The target was a 3'-5' exonuclease from Roseobacteraceae, or possibly one domain of it: MLVLAFDSETTGIPHTNLPLDHPAQPRMVQLGAVLCDLQGRELKTMSTLIKPDGWEVDYDSELVHGWTTEDCEFLGIPVADAISEFSRMAAEADLVTAHHLAFDRRILEIEKAHNPGIALPGFPGVCTMELSAPIVGIPYRGGYKWPSLVEAVNCLTAGTITDDDLHDALDDARYCMQVTMALIEMGLVASDLI

The starting design was a minibinder of 82 residues: QEKKIRLLTALMKYFGFDEEEMDKVISVVEEILDNPDGYSEEDYDEAMELFLSTLEEKYDDDDEDSDEILQEAFYQFDKILQ

Structure prediction before any mutation:
């Protein structure tokens, strides 16, 4: 059994009430992923910046993840190549996870909308944010608050991380994998996905 | 602290806050961030409630998108304050 965790860094938050190809939609700056076995051994990783295509990293986004437009211009690859590599890794996985999966799915769909030739096959996805919410257990409006990756790691694992430990897509994917392994050990991932 | 205030300002602009609305939220948040002993739960709750109630006034009660938008806004605001 193989598990993939992934994360994206972006120029912003998806707009749920705008078309996917709208100019105000955020763009993907970095795509990171790690493929592990059930013992937590890393079999494959990816960490790619995305070459800008009519977009730039504004200062507010740079404050979050530290990547500049110049970094993406010099080090980035075309988004189609990054998504192709991700899709090959996802095809090897029996389970794909992300912390706030709906966010990262929306980012991938925005890129597909700007690049119609991109093949983005479906994958069996589990959101570590949603599954960890009742375990972190902070009440909010009749349910549970959506925990940050920091809160999920520090609650579900032996971790003592802070926000300063985050905001690189591969590093965040690795932390998401730690949460995923804890959830699997607790029997909280659906058996038909394992 | 200056980084967090800048990011919260950007988040509020993203959600359509005007300058008066942003100034009110920032005033409360500055007291939280200036506290050398960390924030109190009461101060945090005040800042979050002001942010969410201001945003909530921008949507109708039966707008399906408003619940998802408020949840995302809470998630993003909370992350920045951490």
């Amino acid at each position: 059994m193989l598990v993939l965790a992934f994360d994206s860094e972006t120029t912003g938050i998806p707009h749920t009430n705008l078309p996917l190809d709208h100019p105000a939609q955020p763009r993907m700056v970095q795509l990171g992923a790690v493929l592990c076995d059930l013992q937590g051994r890393e079999l494959k990783t990816m960490s790619t910046l995305i070459k800008p295509d009519g977009w730039e990293v504004d200062y507010d986004s740079e404050l979050v993840h530290g990547w500049t437009t110049e970094d993406c211009e010099f080090l980035g690859i075309p988004v189609a190549d990054a998504i192709s590599e991700f899709s090959r890794m996802a095809a090897e996985a029996d389970l794909v996870t992300a912390h706030h999966l709906a966010f990262d799915r929306r980012i991938l769909e925005i890129e597909k909308a700007h690049n119609p030739g991109i093949a983005l096959p479906g994958f069996p996805g589990v959101c570590t944010m949603e599954l960890s919410a009742p375990i972190v257990g902070i009440p909010y409006r009749g349910g549970y608050k959506w925990p940050s990756l920091v809160e999920a790691v520090n609650c579900l694992t032996a971790g003592t991380i802070t926000d300063d430990d985050l905001h690189d897509a591969l590093d965040d994917a690795r932390y998401c994998m730690q949460v995923t392994m804890a959830l699997i050990e607790m029997g909280l991932v659906a058996s038909d996905l394992i | 602290q200056e980084k967090k205030i800048r990011l919260l300002t950007a988040l509020m602009k993203y959600f359509g806050f005007d300058e008066e609305e942003m100034d009110k939220v920032i005033s409360v948040v500055e007291e939280i961030l200036d506290n050398p002993d960390g924030y109190s739960e009461e101060d945090y709750d005040e800042a979050m409630e002001l942010f969410l109630s201001t945003l909530e006034e921008k949507y109708d009660d039966d707008d399906e998108d408003s619940d998802e938008i408020l949840q995302e806004a809470f998630y993003q605001f909370d992350k920045i304050l951490q």

Helix 1 of the binder lay against target D60, L63 and V64 and reached the target loop bearing I13, P14 and H15. Helix 4 ran past target H100, M129 and W146 toward S148 and E151. Together with helix 3, it also met the target loop carrying Y140, R141 and K145.

All structures and changes in binding described here were computed from modelled interfaces, not measured. Each mutant was built on the best design so far and compared with it. Residues belong to the binder unless identified as the target's.

## Mutant 1: F74Y+Q76E+K79R

F74Y+Q76E+K79R gave a predicted loss of affinity. Y74 still lay against target Y140 and K145, E76 stayed on target I13, and R79 remained peripheral. Elsewhere, A10 and Q82 lost packing while other contacts formed, leaving no clear cause.

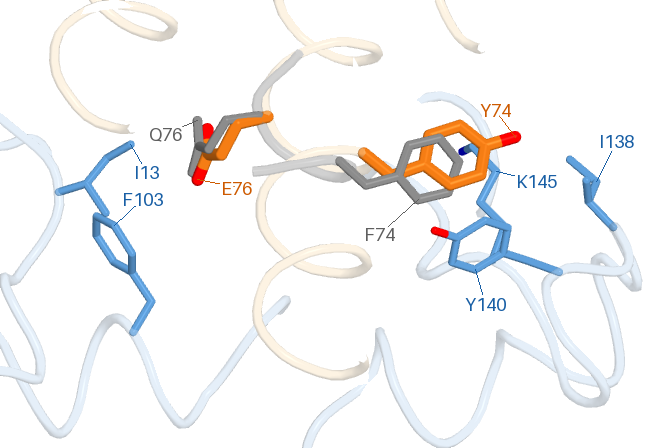
F74Y and Q76E near target I13, Y140 and K145, with old side chains in gray, new ones in orange and target residues in blue. Each close-up shows one of several predicted models, with close polar atoms joined by dashes; some don't hold up in repeat predictions, and the text doesn't count them.

## Mutant 2: A10M+L52I+F74S

A10M+L52I+F74S was expected to reduce affinity. M10 met target D60 as alanine had, but I52 only grazed target Y140, and the small S74 no longer reached target K145. Thinner nonpolar cover over this loop may have outweighed a new salt bridge between E49 and target R141.

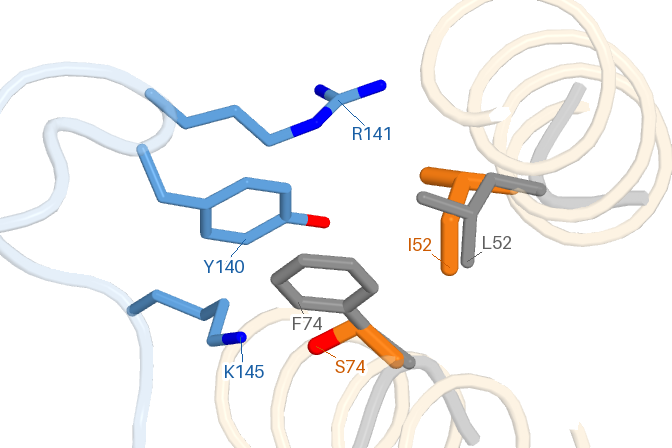
F74S and L52I beside target Y140, R141 and K145.

## Mutant 3: A10K+Y14F+E72D

A10K+Y14F+E72D produced a large predicted loss. Lacking a hydroxyl, F14 kept its ring contacts but gave up the hydrogen bonds to the backbone of target I13 and P14. The shorter D72 left target I13 and H100 for W146. A salt bridge from K10 to target D58 apparently could not compensate.

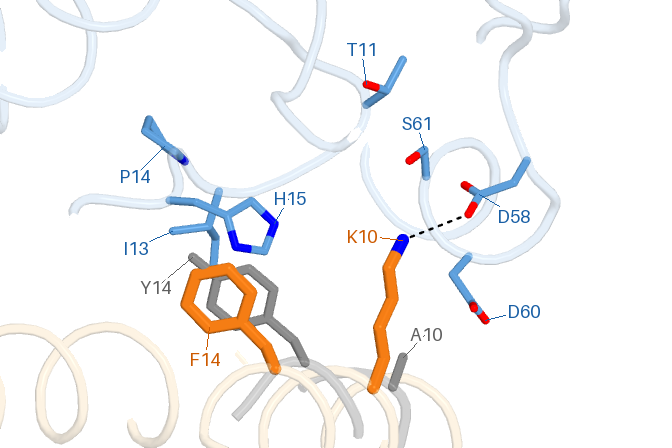
Y14F and A10K with target I13, P14, H15, D58 and D60.

## Mutant 4: R6K+L52M+Q82G

For R6K+L52M+Q82G, the predicted loss was large. K6 retained the positive charge yet lost arginine's salt bridge to target D60 and its contact with target Y59. G82 forfeited the hydrogen bonds to target S148 and E151, and M52 only brushed target Y140. Loosening both ends of the interface was the likely cost.

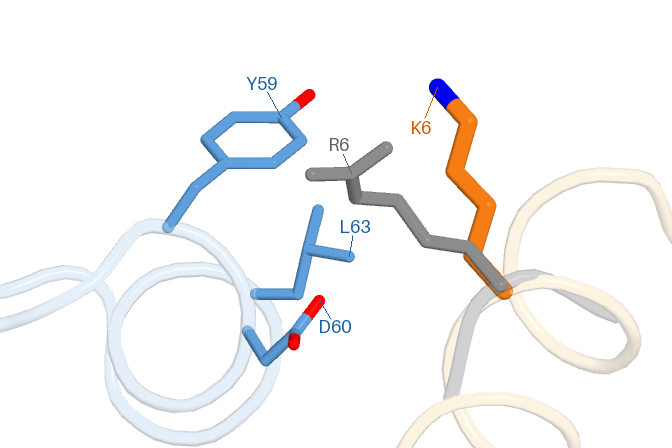
R6K beside target Y59, D60 and L63.

## Mutant 5: E72A+D78Y+Q82Y

E72A+D78Y+Q82Y was expected to reduce affinity sharply. The mutant could not be placed reliably on the target, so its contacts were unknown. The swaps replaced residues that had hydrogen-bonded to target H100, S148 and E151 and formed a salt bridge with target K145, any of which might have mattered.

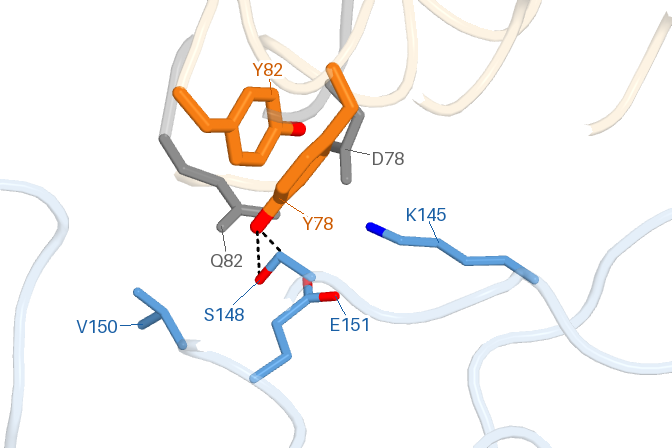
D78Y and Q82Y with target K145, S148 and E151.

## Mutant 6: Y14N+F74L+Q76I

Y14N+F74L+Q76I brought a large predicted loss, and the starting design remained the best so far. No dependable model of the complex emerged. One plausible cause was the removal of two rings, one from target I13 and H15 and the other from target Y140 and K145.

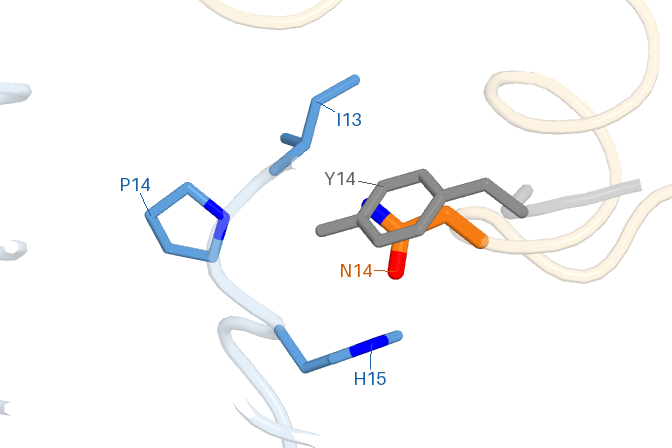
Y14N beside target I13, P14 and H15.

## Mutant 7: L52M+L70K+K79L

L52M+L70K+K79L gave a predicted gain, and all three swaps were carried forward. L79 settled against target S148, which lysine had only skimmed. Meanwhile M52 eased away from target Y140, and K70 lost a marginal contact with target R141. Leucine at 79 supplied the only added packing and may have helped, though its effect was not isolated.

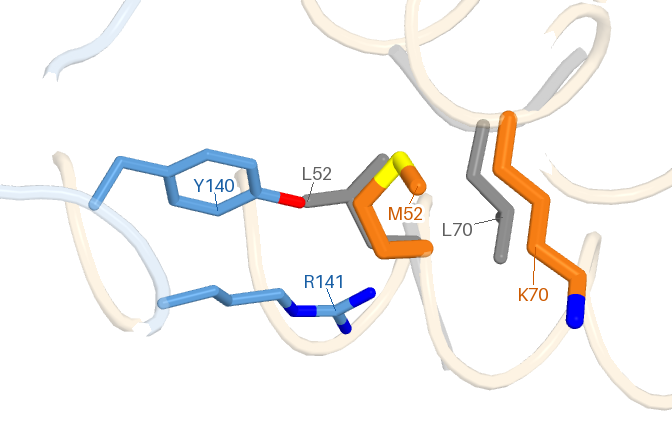
L52M and L70K near target Y140 and R141.

## Mutant 8: R6F+L7M+E56I

With R6F+L7M+E56I, predicted affinity fell steeply. The salt bridges from R6 to target D60 and from E56 to target R141 disappeared, and the binder shifted. F6 and M7 found new neighbours, but K3 and Y14 lost hydrogen bonds to the backbone of target L63 and I13, respectively. Nonpolar contact seemed a poor substitute for these polar links.

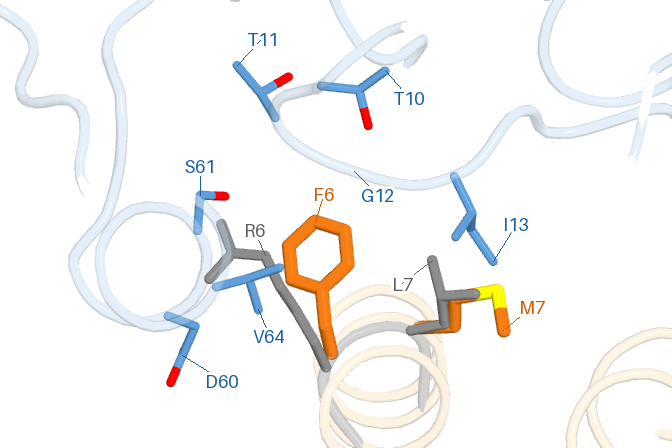
R6F and L7M near target G12, I13, D60 and V64, with the old binder laid onto the new pose.

## Mutant 9: L7M+L11S+L79K

L7M+L11S+L79K was expected to reduce affinity greatly. L7 had nestled among target D60, L63 and V64, whereas M7 hardly reached the last of these. S11 lost a faint contact with target I13, although F15 gained one, and K79 stayed on target S148. Poorer nonpolar fit along helix 1 was a reasonable explanation.

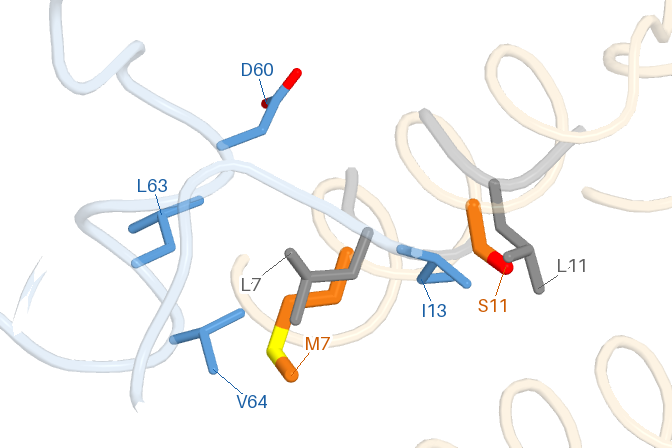
L7M and L11S with target I13, D60, L63 and V64.

## Mutant 10: E68Q+E72R+L79Y

E68Q+E72R+L79Y led to a large predicted loss, with the binder's placement left uncertain. E68 had formed a salt bridge with target R106, and E72 a hydrogen bond with target H100. Removing both acids and adding a long cation near these residues may have been unfavorable.

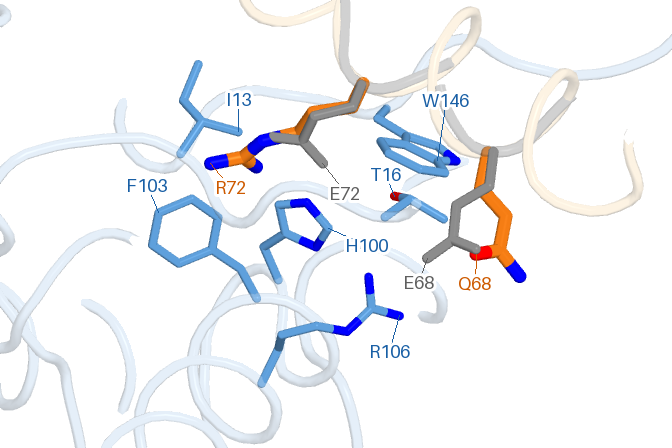
E72R and E68Q near target H100, F103 and R106, with the mutant laid onto the earlier design's pose.

## Mutant 11: F74L+L79I+Q82K

The prediction for F74L+L79I+Q82K was a large loss. L74 fell short of target K145, and I79 drew back from target S148. K82 exchanged its hydrogen bonds for a salt bridge with target E151, but also brought its charge close to target K145. Repulsion and looser packing probably outweighed the new pairing.

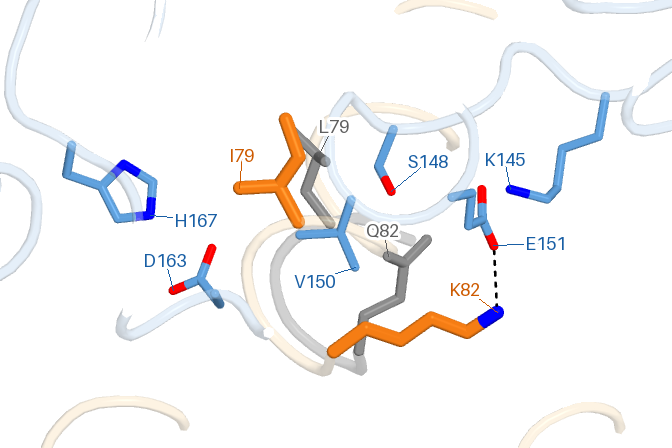
Q82K and L79I among target K145, S148, E151 and D163.

## Mutant 12: R6K+E72S+F74M

R6K+E72S+F74M was expected to weaken binding severely, and no trustworthy arrangement of the complex was found. The original residues had engaged three separate patches, around target D60, H100 and Y140. R6K had accompanied a lost salt bridge in mutant 4, but its share here could not be determined.

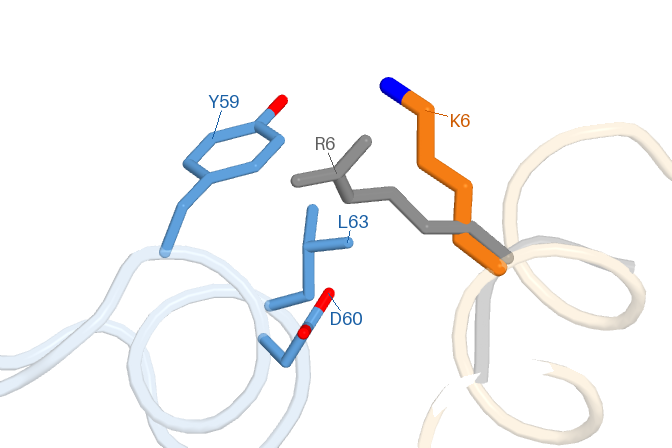
R6K near target Y59, D60 and L63, with the mutant superimposed on the earlier design's pose.

## Mutant 13: Y14T+I69M+Q76R

Y14T+I69M+Q76R resulted in a large predicted loss. The new contacts could not be modelled with confidence, but all three original residues had touched the target loop from I13 to T16. Threonine was probably too short to reproduce tyrosine's hydrogen bonds to that backbone.

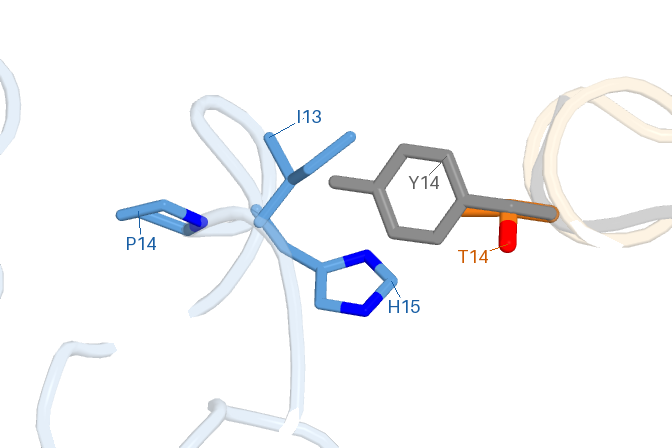
Y14T beside target I13, P14 and H15, with the mutant placed in the earlier design's pose.

## Mutant 14: D45F+E68F+E72T

D45F+E68F+E72T was expected to enhance affinity and became the best design so far. D45 had made no lasting contact, whereas F45 lay against target I138, Y140 and K145. F68 traded a salt bridge with target R106 for broad contact with target P14, T16, A102, F103 and R106. T72 gave up the hydrogen bond to target H100, kept target I13 and added target F103.

Nearby, Y44 and M48 joined the interface, while R6, A10 and Y75 each lost some packing. The new rings probably paid for these losses by covering nonpolar surface, which can include the carbon chains of lysine and arginine. The three swaps were not tested separately.

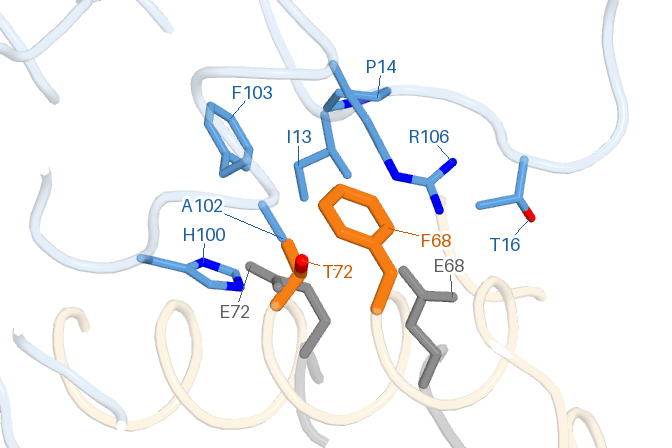
E68F and E72T with target I13, P14, T16, A102, F103 and R106.

## Mutant 15: F68W+F74I+D78Y

F68W+F74I+D78Y gave a large predicted loss and no reliable binding geometry. F74 had rested against target Y140, K145 and W146, and D78 had paired with target K145. Removing both the ring and the charge may have loosened the hold on this loop, while the part played by W68 was unclear.

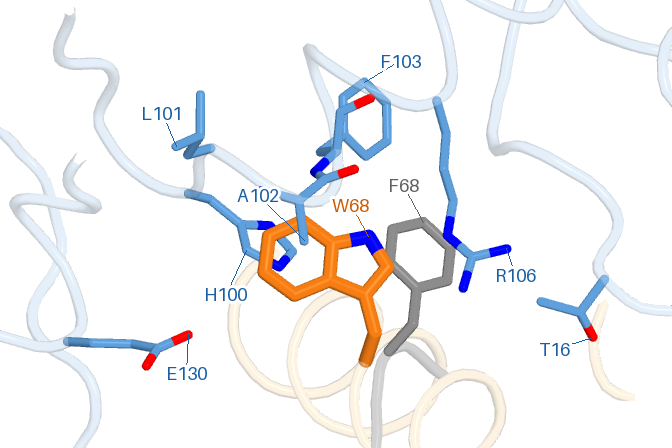
F68W near target T16, A102, F103 and R106, with the mutant overlaid on the earlier design's pose.

## Mutant 16: R6Y+F45L+F68W

R6Y+F45L+F68W was expected to reduce affinity and was not kept. W68 preserved phenylalanine's contacts and added a hydrogen bond to the backbone of target A102. However, L45 lost target I138 and Y140, and Y6 replaced the salt bridge to target D60 with a hydrogen bond and more packing. The missing ring at 45 or charge at 6 may have been responsible, as may the withdrawal of F15 and T72 from target I13.

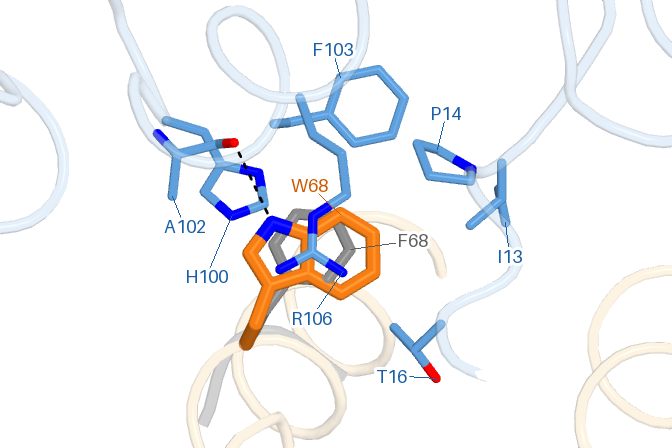
F68W among target P14, T16, A102, F103 and R106.

## What the target wants from a binder

The best design overall was mutant 14, which carried D45F+L52M+E68F+L70K+E72T+K79L. It had a confidently modelled interface and a large predicted gain over the start.

Its sequence was: QEKKIRLLTALMKYFGFDEEEMDKVISVVEEILDNPDGYSEEDYFEAMELFMSTLEEKYDDDDEDSDFIKQTAFYQFDLILQ

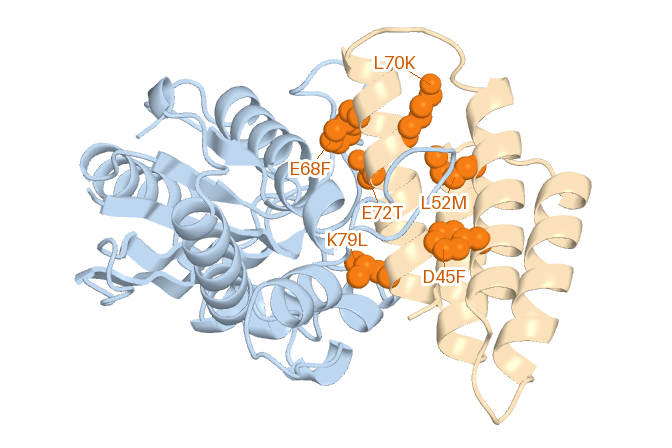
The final complex, with the target in pale blue, the binder in pale orange and side chains that differ from the start as orange spheres.

The predictions favored aromatic side chains on two target surfaces: F45 and F74 against the loop around target Y140 and K145, and F68 among target P14, T16, F103 and R106. Y14 offered a ring for target I13 and H15 and a hydroxyl for the adjacent backbone. Leucine suited position 7, against target L63 and V64, and appeared in a predicted gain at 79, though it was not a main contact in the final model. Q71 and Y75 met the region around target M129 but were never varied.

Around this packing, the predictions favored keeping R6 opposite target D60, E56 opposite target R141, D78 opposite target K145, and the neutral Q82 hydrogen-bonded to target S148 and E151. The acids at 68 and 72 were dispensable when replaced together with new nonpolar contact.

Changes to avoid, by the same predictions, included removing the ring at 14, 45 or 74, replacing R6 even with lysine, and placing a positive charge at 82 near target K145. Because every mutant combined three swaps, each preference for a single position remained an inference.